The target is Na(+)-translocating NADH-quinone reductase subunit B (the sequence may be one domain of it), and the binder is a nanobody.

Target sequence: MGIDFTNLQHHQPIQKVVIHSLDMALYQVSVVINNIEYYVKDPRGEILKAISPLHIQKLFDDIAYHAMVLRHSSAYDEMCGQPTRQQDNTLEVPYGKNGYY

Starting nanobody: QVQLVESGGGLVQAGGSLRLSCAASGFTFDVWRMEWYRQAPGKEREGDLARILPGHGTRYADSVKGRFTISRDNAKNTVYLQMNSLKPEDTAVYYCNVLVFSGSSFVQDYWGQGTQVTVSA

In silico complex, binder last:
């Protein structure tokens, strides 16, 4: 499921902003709105990418959210062609300022 | 390709005024936040000096609040910084910035070449 970044202002405060750390210094971002996770898209409908989580943090500077987390999912299992565990080794840690103002 | 071009810098006496312009091209100007930064000689670039949202909301660093005004003209793809009551400590190269998608799904910071502002005592 996806959401256009320019529409996020209509969904404030966002429950959680999730920065997805992928292999090779690639980052994506999703937002949780009404308990549904949406990947953030650019105006052309393509999934937003960044080479740094700091770029994602800067994008959200003027958008209200309760929490921002960095999530890392292991791409190693998928690269090896083996089935990924249903509850893989996803780790979330707080990133930047997590909604406590 | 994204391009930002600043202009309007110069030499001015303390208490004077200048208006900077930043002409933008290569992206959908009216849906992105625009920012001004500055860098004094031998110092780190001062971020978040002034910013203006697509909805025209503004925010300023405490050091310039009440003296500087950021505005935008979406018909001309231009952002402005009106600088009043200038002080010698405002001497710096002023940079226009946008964080935007350009030609790909990657978000990147883009910067102009900068325009020099010199405020004499």
């Amino acid at each position: 499921m996806g959401i256009d970044f320019t529409n996020l202002q209509h969904h404030q405060p966002i429950q959680k902003v999730v920065i997805h750390s992928l292999d090779m210094a690639l980052y994506q971002v999703s937002v949780v709105i009404n308990n549904i996770e949406y990947y953030v898209k650019d105006p052309r409908g393509e999934i937003l990418k960044a080479i740094s989580p700091l770029h994602i943090q800067k994008l959200f500077d003027d958008i209200a959210y309760h929490a921002m987390v960095l999530r890392h999912s292991s791409a190693y299992d998928e690269m090896c062609g083996q089935p990924t565990r249903q509850q893989d080794n996803t780790l979330e840690v707080p990133y930047g300022k997590n909604g406590y103002y | 390709q994204v391009q930002l071009v600043e202009s309007g810098g110069g030499l001015v006496q303390a208490g004077g005024s200048l208006r900077l312009s930043c002409a933008a091209s290569g992206f959908t100007f009216d849906v992105w936040r625009m920012e001004w930064y500055r860098q004094a000689p031998g110092k780190e670039r001062e971020g978040d000096l002034a910013r203006i949202l697509p909805g025209h909301g503004t925010r300023y660093a405490d050091s310039v609040k009440g003296r500087f005004t950021i505005s935008r003209d979406n018909a001309k793809n231009t952002v402005y910084l009106q600088m009043n009551s200038l002080k010698p400590e405002d001497t710096a190269v002023y940079y226009c910035n946008v964080l935007v998608f350009s030609g790909s799904s990657f978000v990147q910071d883009y910067w102009g070449q900068g325009t020099q502002v010199t405020v004499s005592a």

Residues are numbered sequentially along each chain as shown, not by an antibody numbering scheme. Every structure and outcome below is a prediction model's opinion of the interface; nothing here was measured in a lab.

### V107I

V107 sits in CDR3. In the starting design its backbone hydrogen-bonded with the backbone of the target's K49, and its side chain packed against the target's A50 and L59. The mutation swapped one greasy residue for a slightly larger one.

The V107I variant was thought to leave this binder just as able to bind the target, so the starting design stayed the best so far. In the model, I107 kept the backbone bond and reached L48, H55 and I56 as well as A50 and L59. The extra greasy contact probably added little to a spot valine already filled adequately.

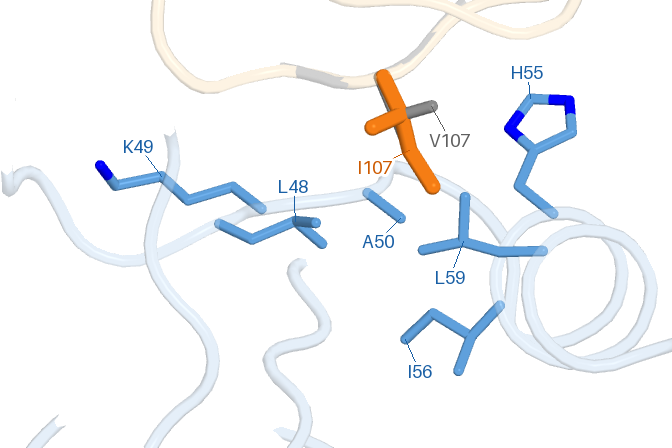
Close-up of V107I, with the old side chain in gray, the new one in orange and target residues L48, K49, A50, H55, I56 and L59 in blue. Throughout, dashed lines are the polar contacts of just the one model drawn; the discussion ignores those that don't recur across predictions.

### L99T/F106S/D109Q

This variant changed three CDR3 residues at once. L99 packed on the target's H55, K58 and L59; F106 packed on L26, K49, A50 and I51; D109 made a salt bridge with K58.

The way I see it, L99T/F106S/D109Q was a heavy predicted loss for binding, and it was dropped. The model no longer settled on a confident way of docking the binder, so there are no new contacts to read. Two greasy side chains became small polar ones and a negative charge facing a lysine was neutralized, which likely hurt together. The variant can't say which mutation mattered most.

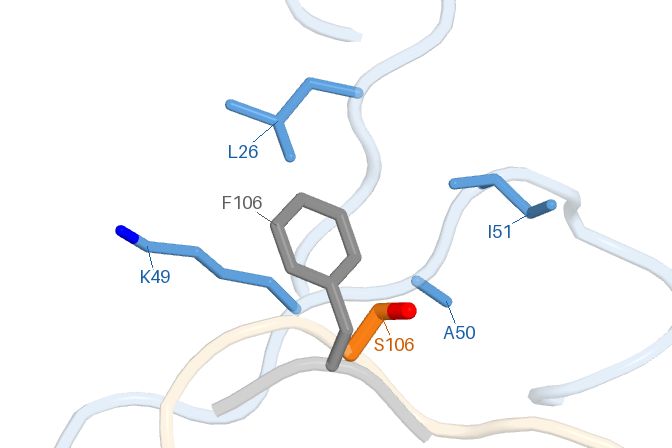
Close-up of F106S, with target residues L26, K49, A50 and I51.

### S105A

S105, also in CDR3, was held to the target by a bond between its backbone and that of K49. Alanine removes the side chain's hydroxyl and leaves the backbone in place.

It was binding to the target that was assessed for the S105A variant, and it was predicted to bind as strongly as the best design so far, which stayed unchanged. A105 kept the backbone bond to K49 and packed on the target's E46. The hydroxyl was probably not doing much, since the contact that counted here belonged to the backbone.

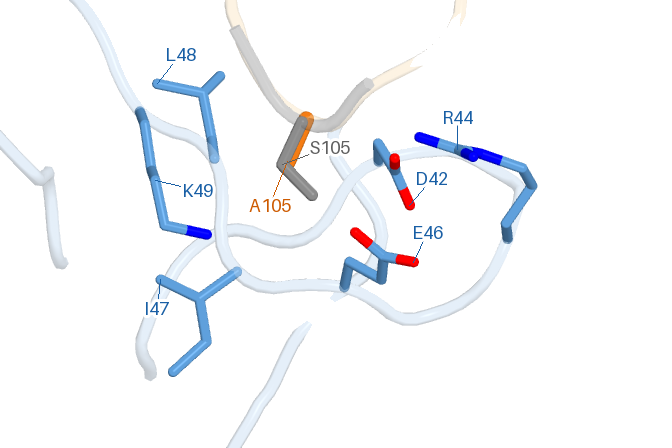
Close-up of S105A, with target residues D42, R44, E46, I47, L48 and K49.

### S104G

Next door in CDR3, S104 only grazed the target's D42. Glycine takes away the side chain altogether.

Should the binder carry S104G, its affinity for the target was predicted to rise. This became the best design so far. G104 now made a hydrogen bond to K49 through its own backbone, while F101 picked up packing on the target's F5 and V107 on L48. The new backbone bond is a plausible reason for the gain.

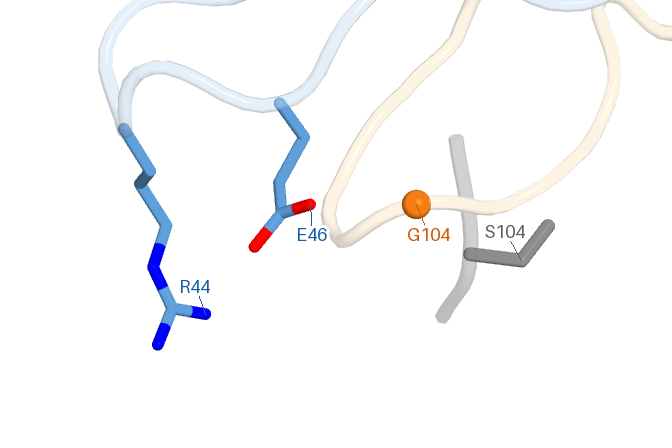
Close-up of S104G, with target residues R44 and E46.

### V31H/R51Y/G104Y

Here the mutations were spread over three loops. V31 in CDR1 packed on the target's T6. R51 in CDR2 made salt bridges with D61 and D62. G104 in CDR3 had the backbone bond to K49 just described.

So here's the deal with the V31H/R51Y/G104Y variant: it was predicted to bind the target far worse, and it was set aside. The modelled complex lost its definition, leaving no contacts worth interpreting. Tyrosine at 51 can't replace arginine's positive charge beside two aspartates, which may be part of the problem, but the other two mutations came along with it.

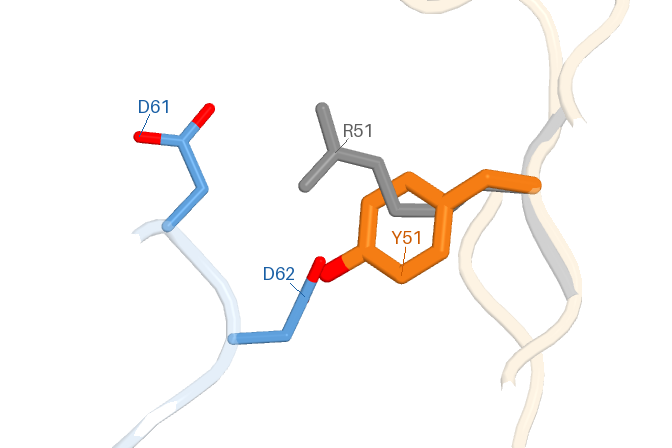
Close-up of R51Y, laid onto the earlier design's pose, with target residues D61 and D62.

### L53S/S105G/D109E

L53 in CDR2 packed its greasy side chain on the target's D62. S105, by now, was only lightly in contact with K49. D109 held its salt bridge with K58, and glutamate keeps that negative charge on a longer side chain.

The L53S/S105G/D109E variant's affinity probably rose above that of the best design so far, according to the model, so all three mutations were carried forward. S53 was left with only a light touch on D62. G105 made backbone bonds to D42 and K49, and E109 kept the salt bridge with K58. E35 of the binder joined in with its own salt bridge to K58, though F101 lost its packing on K41 and L59. The added polar contacts likely helped, but the credit can't be split among the three.

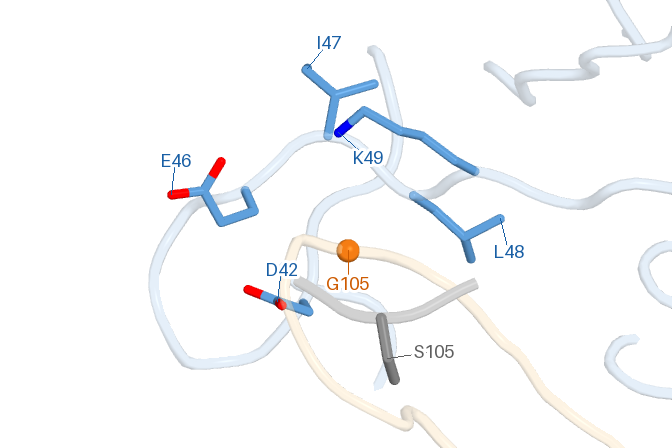
Close-up of S105G, with the old binder laid onto the new pose and target residues D42, E46, I47, L48 and K49.

### R51K/F101I/F106L/V107I

R51 in CDR2 bridged to the target's D61 and D62. In CDR3, F101 packed on F5, D42, P43 and L48; F106 on L26 and K49; V107 on L48, A50 and L59, with its backbone bonded to K49. All four replacements stayed close in character: one positive charge for another, and greasy for greasy.

The R51K/F101I/F106L/V107I variant was thought to leave this binder better able to bind the target, and it became the best design so far. K51 kept a salt bridge with D61. I101 packed on F5, L48 and L59, L106 on K49, and I107 on a wider patch that included H55. There were costs too, such as W32 losing its packing on F5. Keeping the charge and the greasy character with leaner side chains may have suited this surface, though no single mutation can claim the gain.

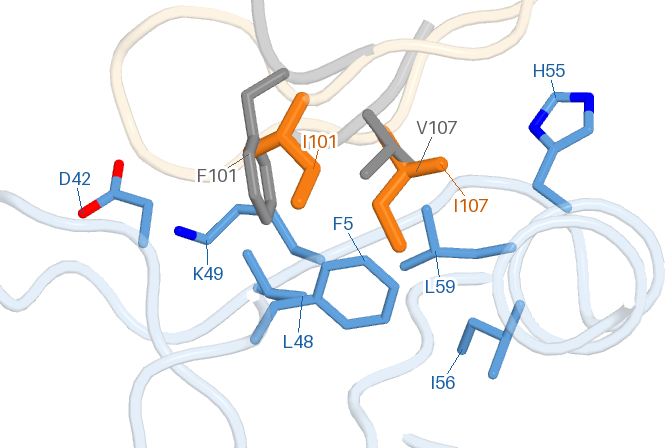
Close-up of V107I and F101I, with target residues F5, D42, L48, K49, H55, I56 and L59.

### T28N

T28 lies in CDR1 and had no steady contact with the target. Asparagine is another polar, uncharged residue.

The way I see it, T28N was a predicted non-event for binding, and the best design so far stood. N28 made no steady contact either, which is probably all the explanation needed.

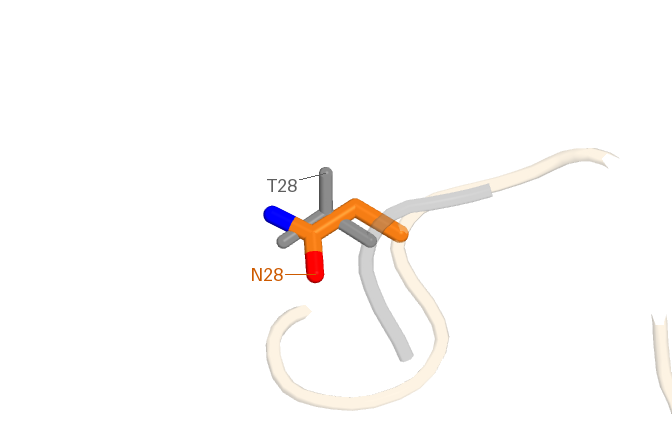
Close-up of T28N, where no target residue is close enough to be drawn.

### K51Y

This mutation tested position 51 by itself. K51 in CDR2 carried the salt bridge with the target's D61.

It was binding to the target that was assessed for the K51Y variant, and it was predicted to bind far less strongly than the best design so far. The mutation was rejected. Y51 did form a hydrogen bond to D62, but the salt bridge was gone, and the binder's R33 lost its packing on D61 and D62. An uncharged tyrosine is likely a poor trade for a positive charge next to two acids.

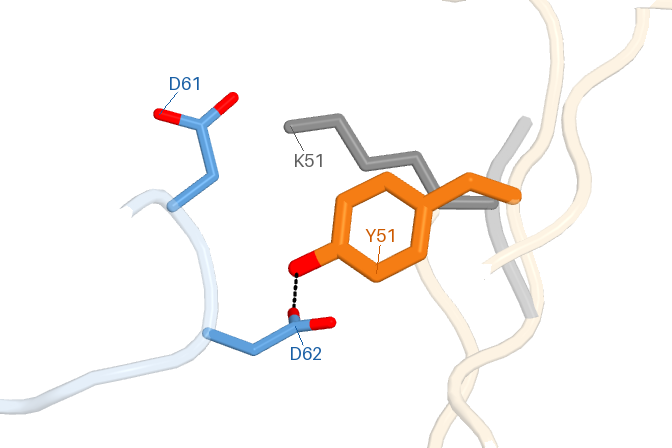
Close-up of K51Y, with target residues D61 and D62.

### G104R/G105A/L106G

Three CDR3 neighbors changed together. G104 had its backbone bond to the target's K49, G105 had backbone bonds to D42 and K49, and L106 packed on K49.

Should the binder carry G104R/G105A/L106G, its affinity for the target was predicted to fall sharply, so the earlier design was kept. R104 held on to the backbone bond but sat near the target's R44, a like charge. A105 and G106 were reduced to light touches. Losing leucine's greasy bulk and the backbone bonds at 105 probably both hurt, but this variant doesn't separate them from the arginine.

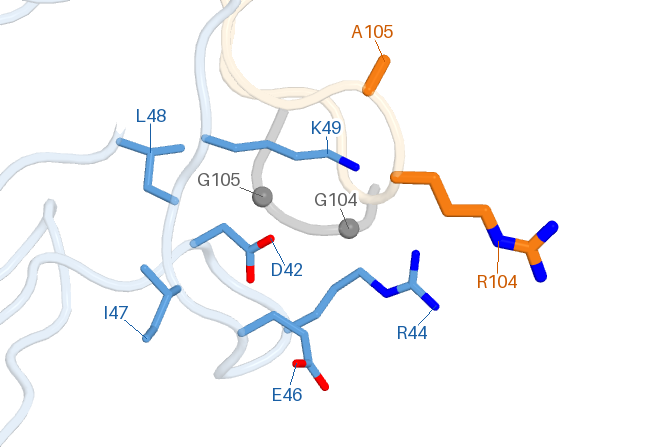
Close-up of G104R and G105A, with target residues D42, R44, E46, I47, L48 and K49.

### G103P

G103, in CDR3, made no steady contact with the target. Proline is the stiffest replacement available.

So here's the deal with the G103P variant: it was predicted to bind the target about the same, and the best design so far didn't change. P103 stayed clear of the target. I107 lost its packing on K49, without a visible penalty in the prediction. A position that doesn't touch the target probably has some freedom.

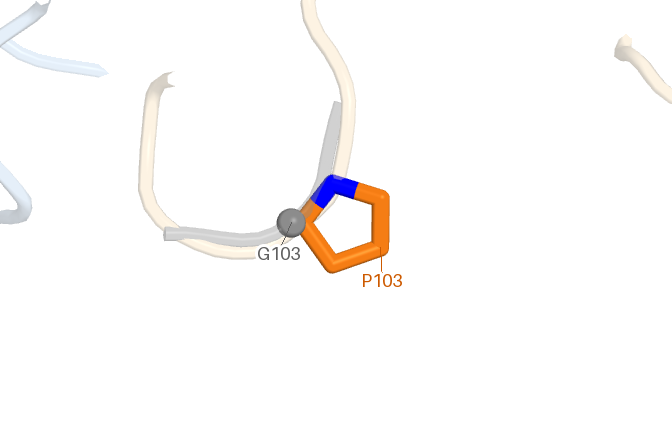
Close-up of G103P, where no target residue is close enough to be drawn.

### S53G/N97T/S102A/L106V

S53 in CDR2 lightly touched the target's D62. In CDR3, N97 hydrogen-bonded to K58, S102 brushed D42, and L106 packed on K49.

The S53G/N97T/S102A/L106V variant's affinity probably sank far below that of the best design so far, as modelled, and none of it was kept. V106 still packed on K49, A102 still brushed D42, and G53 lost its light touch. The clearest change was at 97, where threonine barely reached K58 and the hydrogen bond disappeared. That is a reasonable suspect, not a proven one.

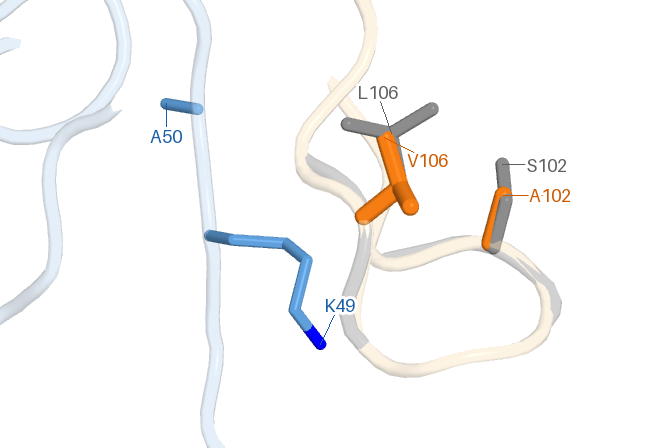
Close-up of L106V and S102A, with target residues K49 and A50.

### L49V/I52S/G103P

None of these three residues made steady contact with the target: L49 is in the framework, I52 in CDR2 and G103 in CDR3.

The L49V/I52S/G103P variant was thought to leave this binder just as able to bind the target, so the best design so far remained in place. The new residues didn't touch the target either. Elsewhere, the binder's S53 and H56 gained hydrogen bonds to D62, yet the prediction didn't improve. The contacts don't explain why.

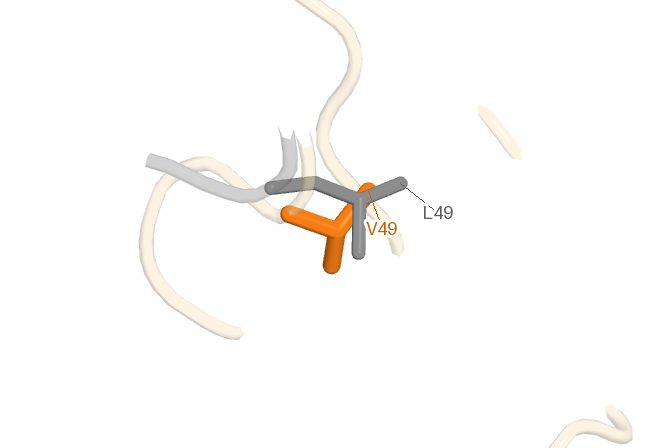
Close-up of L49V, where no target residue is close enough to be drawn.

### G104K/I107W/E109N

All three sit in CDR3. G104 had its backbone bond to the target's K49. I107 packed on L48, K49, A50, H55 and L59 and shared a backbone bond with K49. E109 packed on H55 and bridged to K58.

The way I see it, G104K/I107W/E109N was a large predicted loss for binding, and it went no further. The model found no reliable placement for the binder. Tryptophan is much bulkier than isoleucine, and asparagine gives up the charge that paired with K58. Either could contribute, but they weren't tested apart.

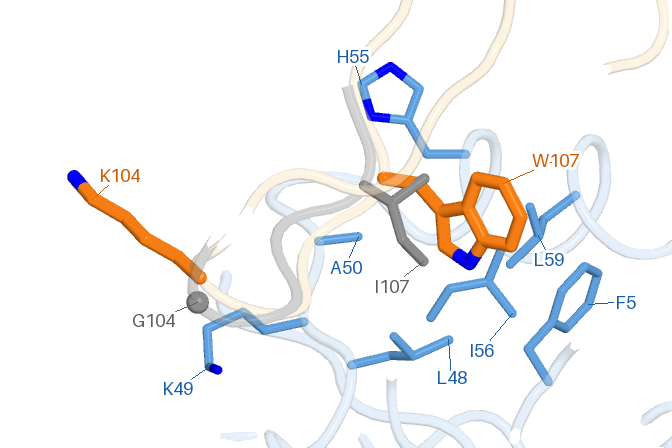
Close-up of I107W and G104K, laid onto the earlier design's pose, with target residues F5, L48, K49, A50, H55, I56 and L59.

### G104R

This put arginine at 104 without any companions. G104 was bonded to the target's K49 through its backbone.

It was binding to the target that was assessed for the G104R variant, and it was predicted to bind as strongly as the best design so far, which therefore stayed put. R104 kept the backbone bond to K49, probably why little changed. It also suggests that arginine alone didn't sink the earlier G104R/G105A/L106G variant.

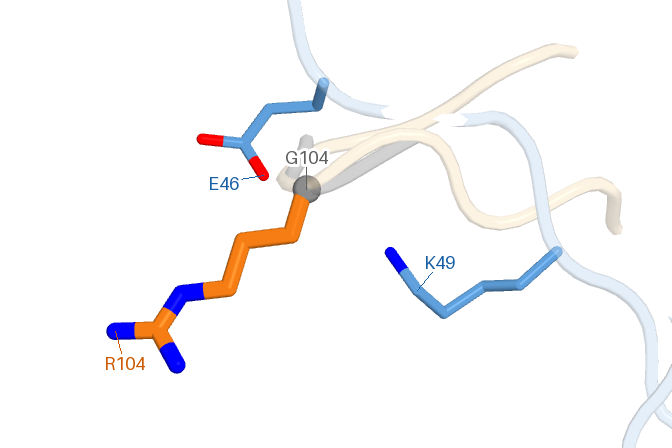
Close-up of G104R, with target residues E46 and K49.

### N97Q/G105E/L106E

N97 hydrogen-bonded to the target's K58, G105 made backbone bonds to D42 and K49, and L106 packed on K49. The mutations lengthened one polar side chain and placed two negative charges side by side in CDR3.

Should the binder carry N97Q/G105E/L106E, its affinity for the target was predicted to fall a long way, and the best design so far was retained. No trustworthy arrangement of the complex emerged. Swapping greasy leucine for a charged residue is one likely cost, but the three mutations can't be untangled.

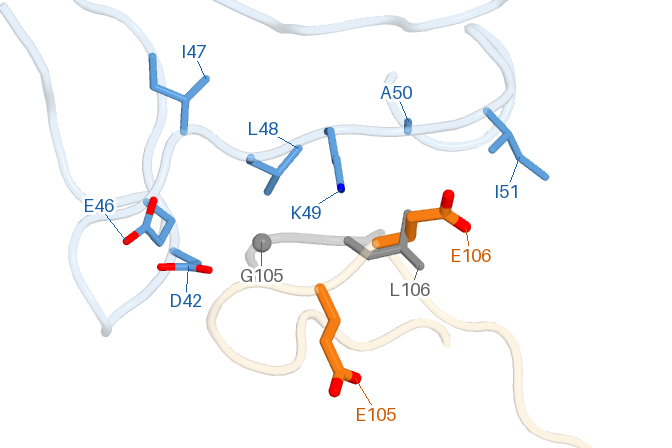
Close-up of G105E and L106E, with target residues D42, E46, I47, L48, K49, A50 and I51.

### K51Q/L99F/L106F

K51 bridged to the target's D61, L99 packed on H55, K58 and L59, and L106 packed on K49. Glutamine is neutral, and both leucines became larger, aromatic phenylalanines.

So here's the deal with the K51Q/L99F/L106F variant: it was predicted to bind the target far worse, and it was discarded. Q51 barely touched D61 and D62. F99 kept H55 and K58 but not L59, while F106 still packed on K49. N97 and E109 both lost their bonds to K58. The missing positive charge at 51 fits the K51Y result, though the phenylalanines may share the blame.

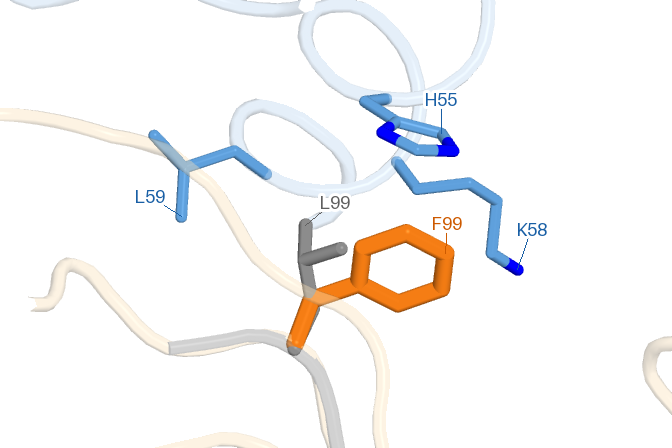
Close-up of L99F, with target residues H55, K58 and L59.

### G103S/G105A/L106G/Q108E

This was a four-residue change in CDR3. G103 and Q108 had no steady target contact, G105 made backbone bonds to D42 and K49, and L106 packed on K49.

The G103S/G105A/L106G/Q108E variant's affinity probably sank far below that of the best design so far, in the model's view, and the design was left as it was. S103 packed on the target's R44, and the binder's R59 gained a salt bridge with D61. Those gains didn't make up for A105 and G106 barely touching the target. G105A and L106G had also appeared together in an earlier losing variant, so the pair looks suspect, but neither was tested alone on this design.

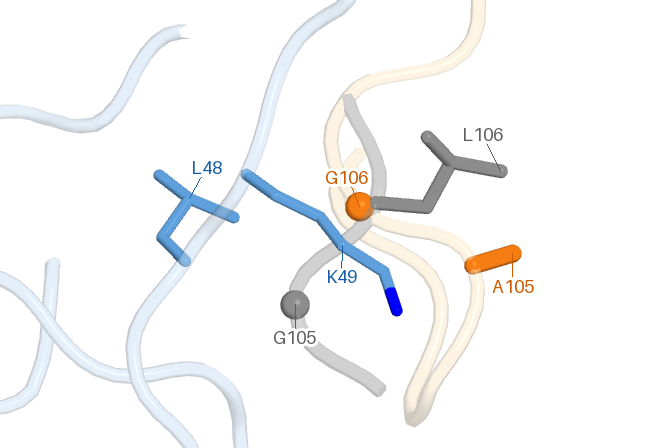
Close-up of G105A and L106G, with the old binder laid onto the new pose and target residues L48 and K49.

### Where it ended up

The overall best was the R51K/F101I/F106L/V107I variant, which also carries S104G and L53S/S105G/D109E from before. It was predicted to bind far better than the starting nanobody.

Final sequence: QVQLVESGGGLVQAGGSLRLSCAASGFTFDVWRMEWYRQAPGKEREGDLAKISPGHGTRYADSVKGRFTISRDNAKNTVYLQMNSLKPEDTAVYYCNVLVISGGGLIQEYWGQGTQVTVSA

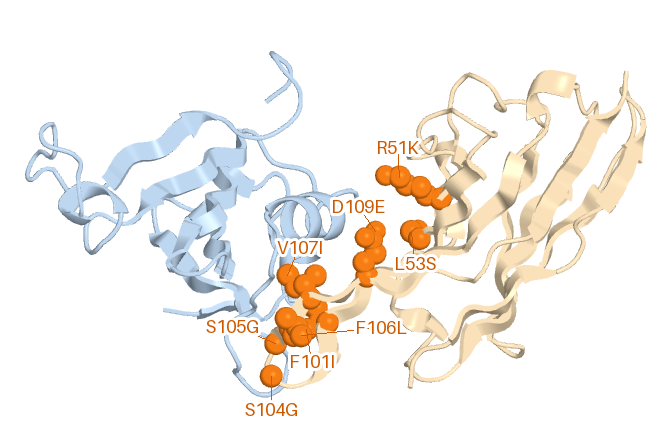
The whole final complex, with the target in pale blue, the binder in pale orange and the side chains that differ from the start as orange spheres.

### What this target wants from a binder

The predictions favor a positive charge at binder position 51, facing the target's D61 and D62. Arginine and lysine both served, while tyrosine alone was costly. R33 works the same acidic patch in the final model, but it was never mutated.

The target's K58 seems to want the opposite: a negative charge at 109, where aspartate and glutamate both appeared in good designs, plus the hydrogen bond from N97. Neutral replacements at 109, and either change at 97, turned up only in losing combinations, so those lessons are likely but not isolated.

Around F5, L48, H55 and L59, the predictions favor medium-sized greasy side chains: L99, I101 and I107. Valine was as good as isoleucine at 107 when tested alone in the starting design. L106 covers K49, and small or charged replacements there appeared only in losing groups. Bigger isn't clearly better, but the bulky swaps were never tested singly.

At 104 and 105, the backbone does the work against K49 and D42. Glycine suits both positions in the final design. Arginine at 104 was tolerated, and alanine at 105 was harmless early on but appeared only in losing groups later.

Positions 28, 49, 52 and 103 look like poor places to hunt for affinity, since changes there left the prediction level in the variants confined to them. What to avoid, above all, is losing the positive charge at 51; stripping several CDR3 contacts at once also fared badly every time.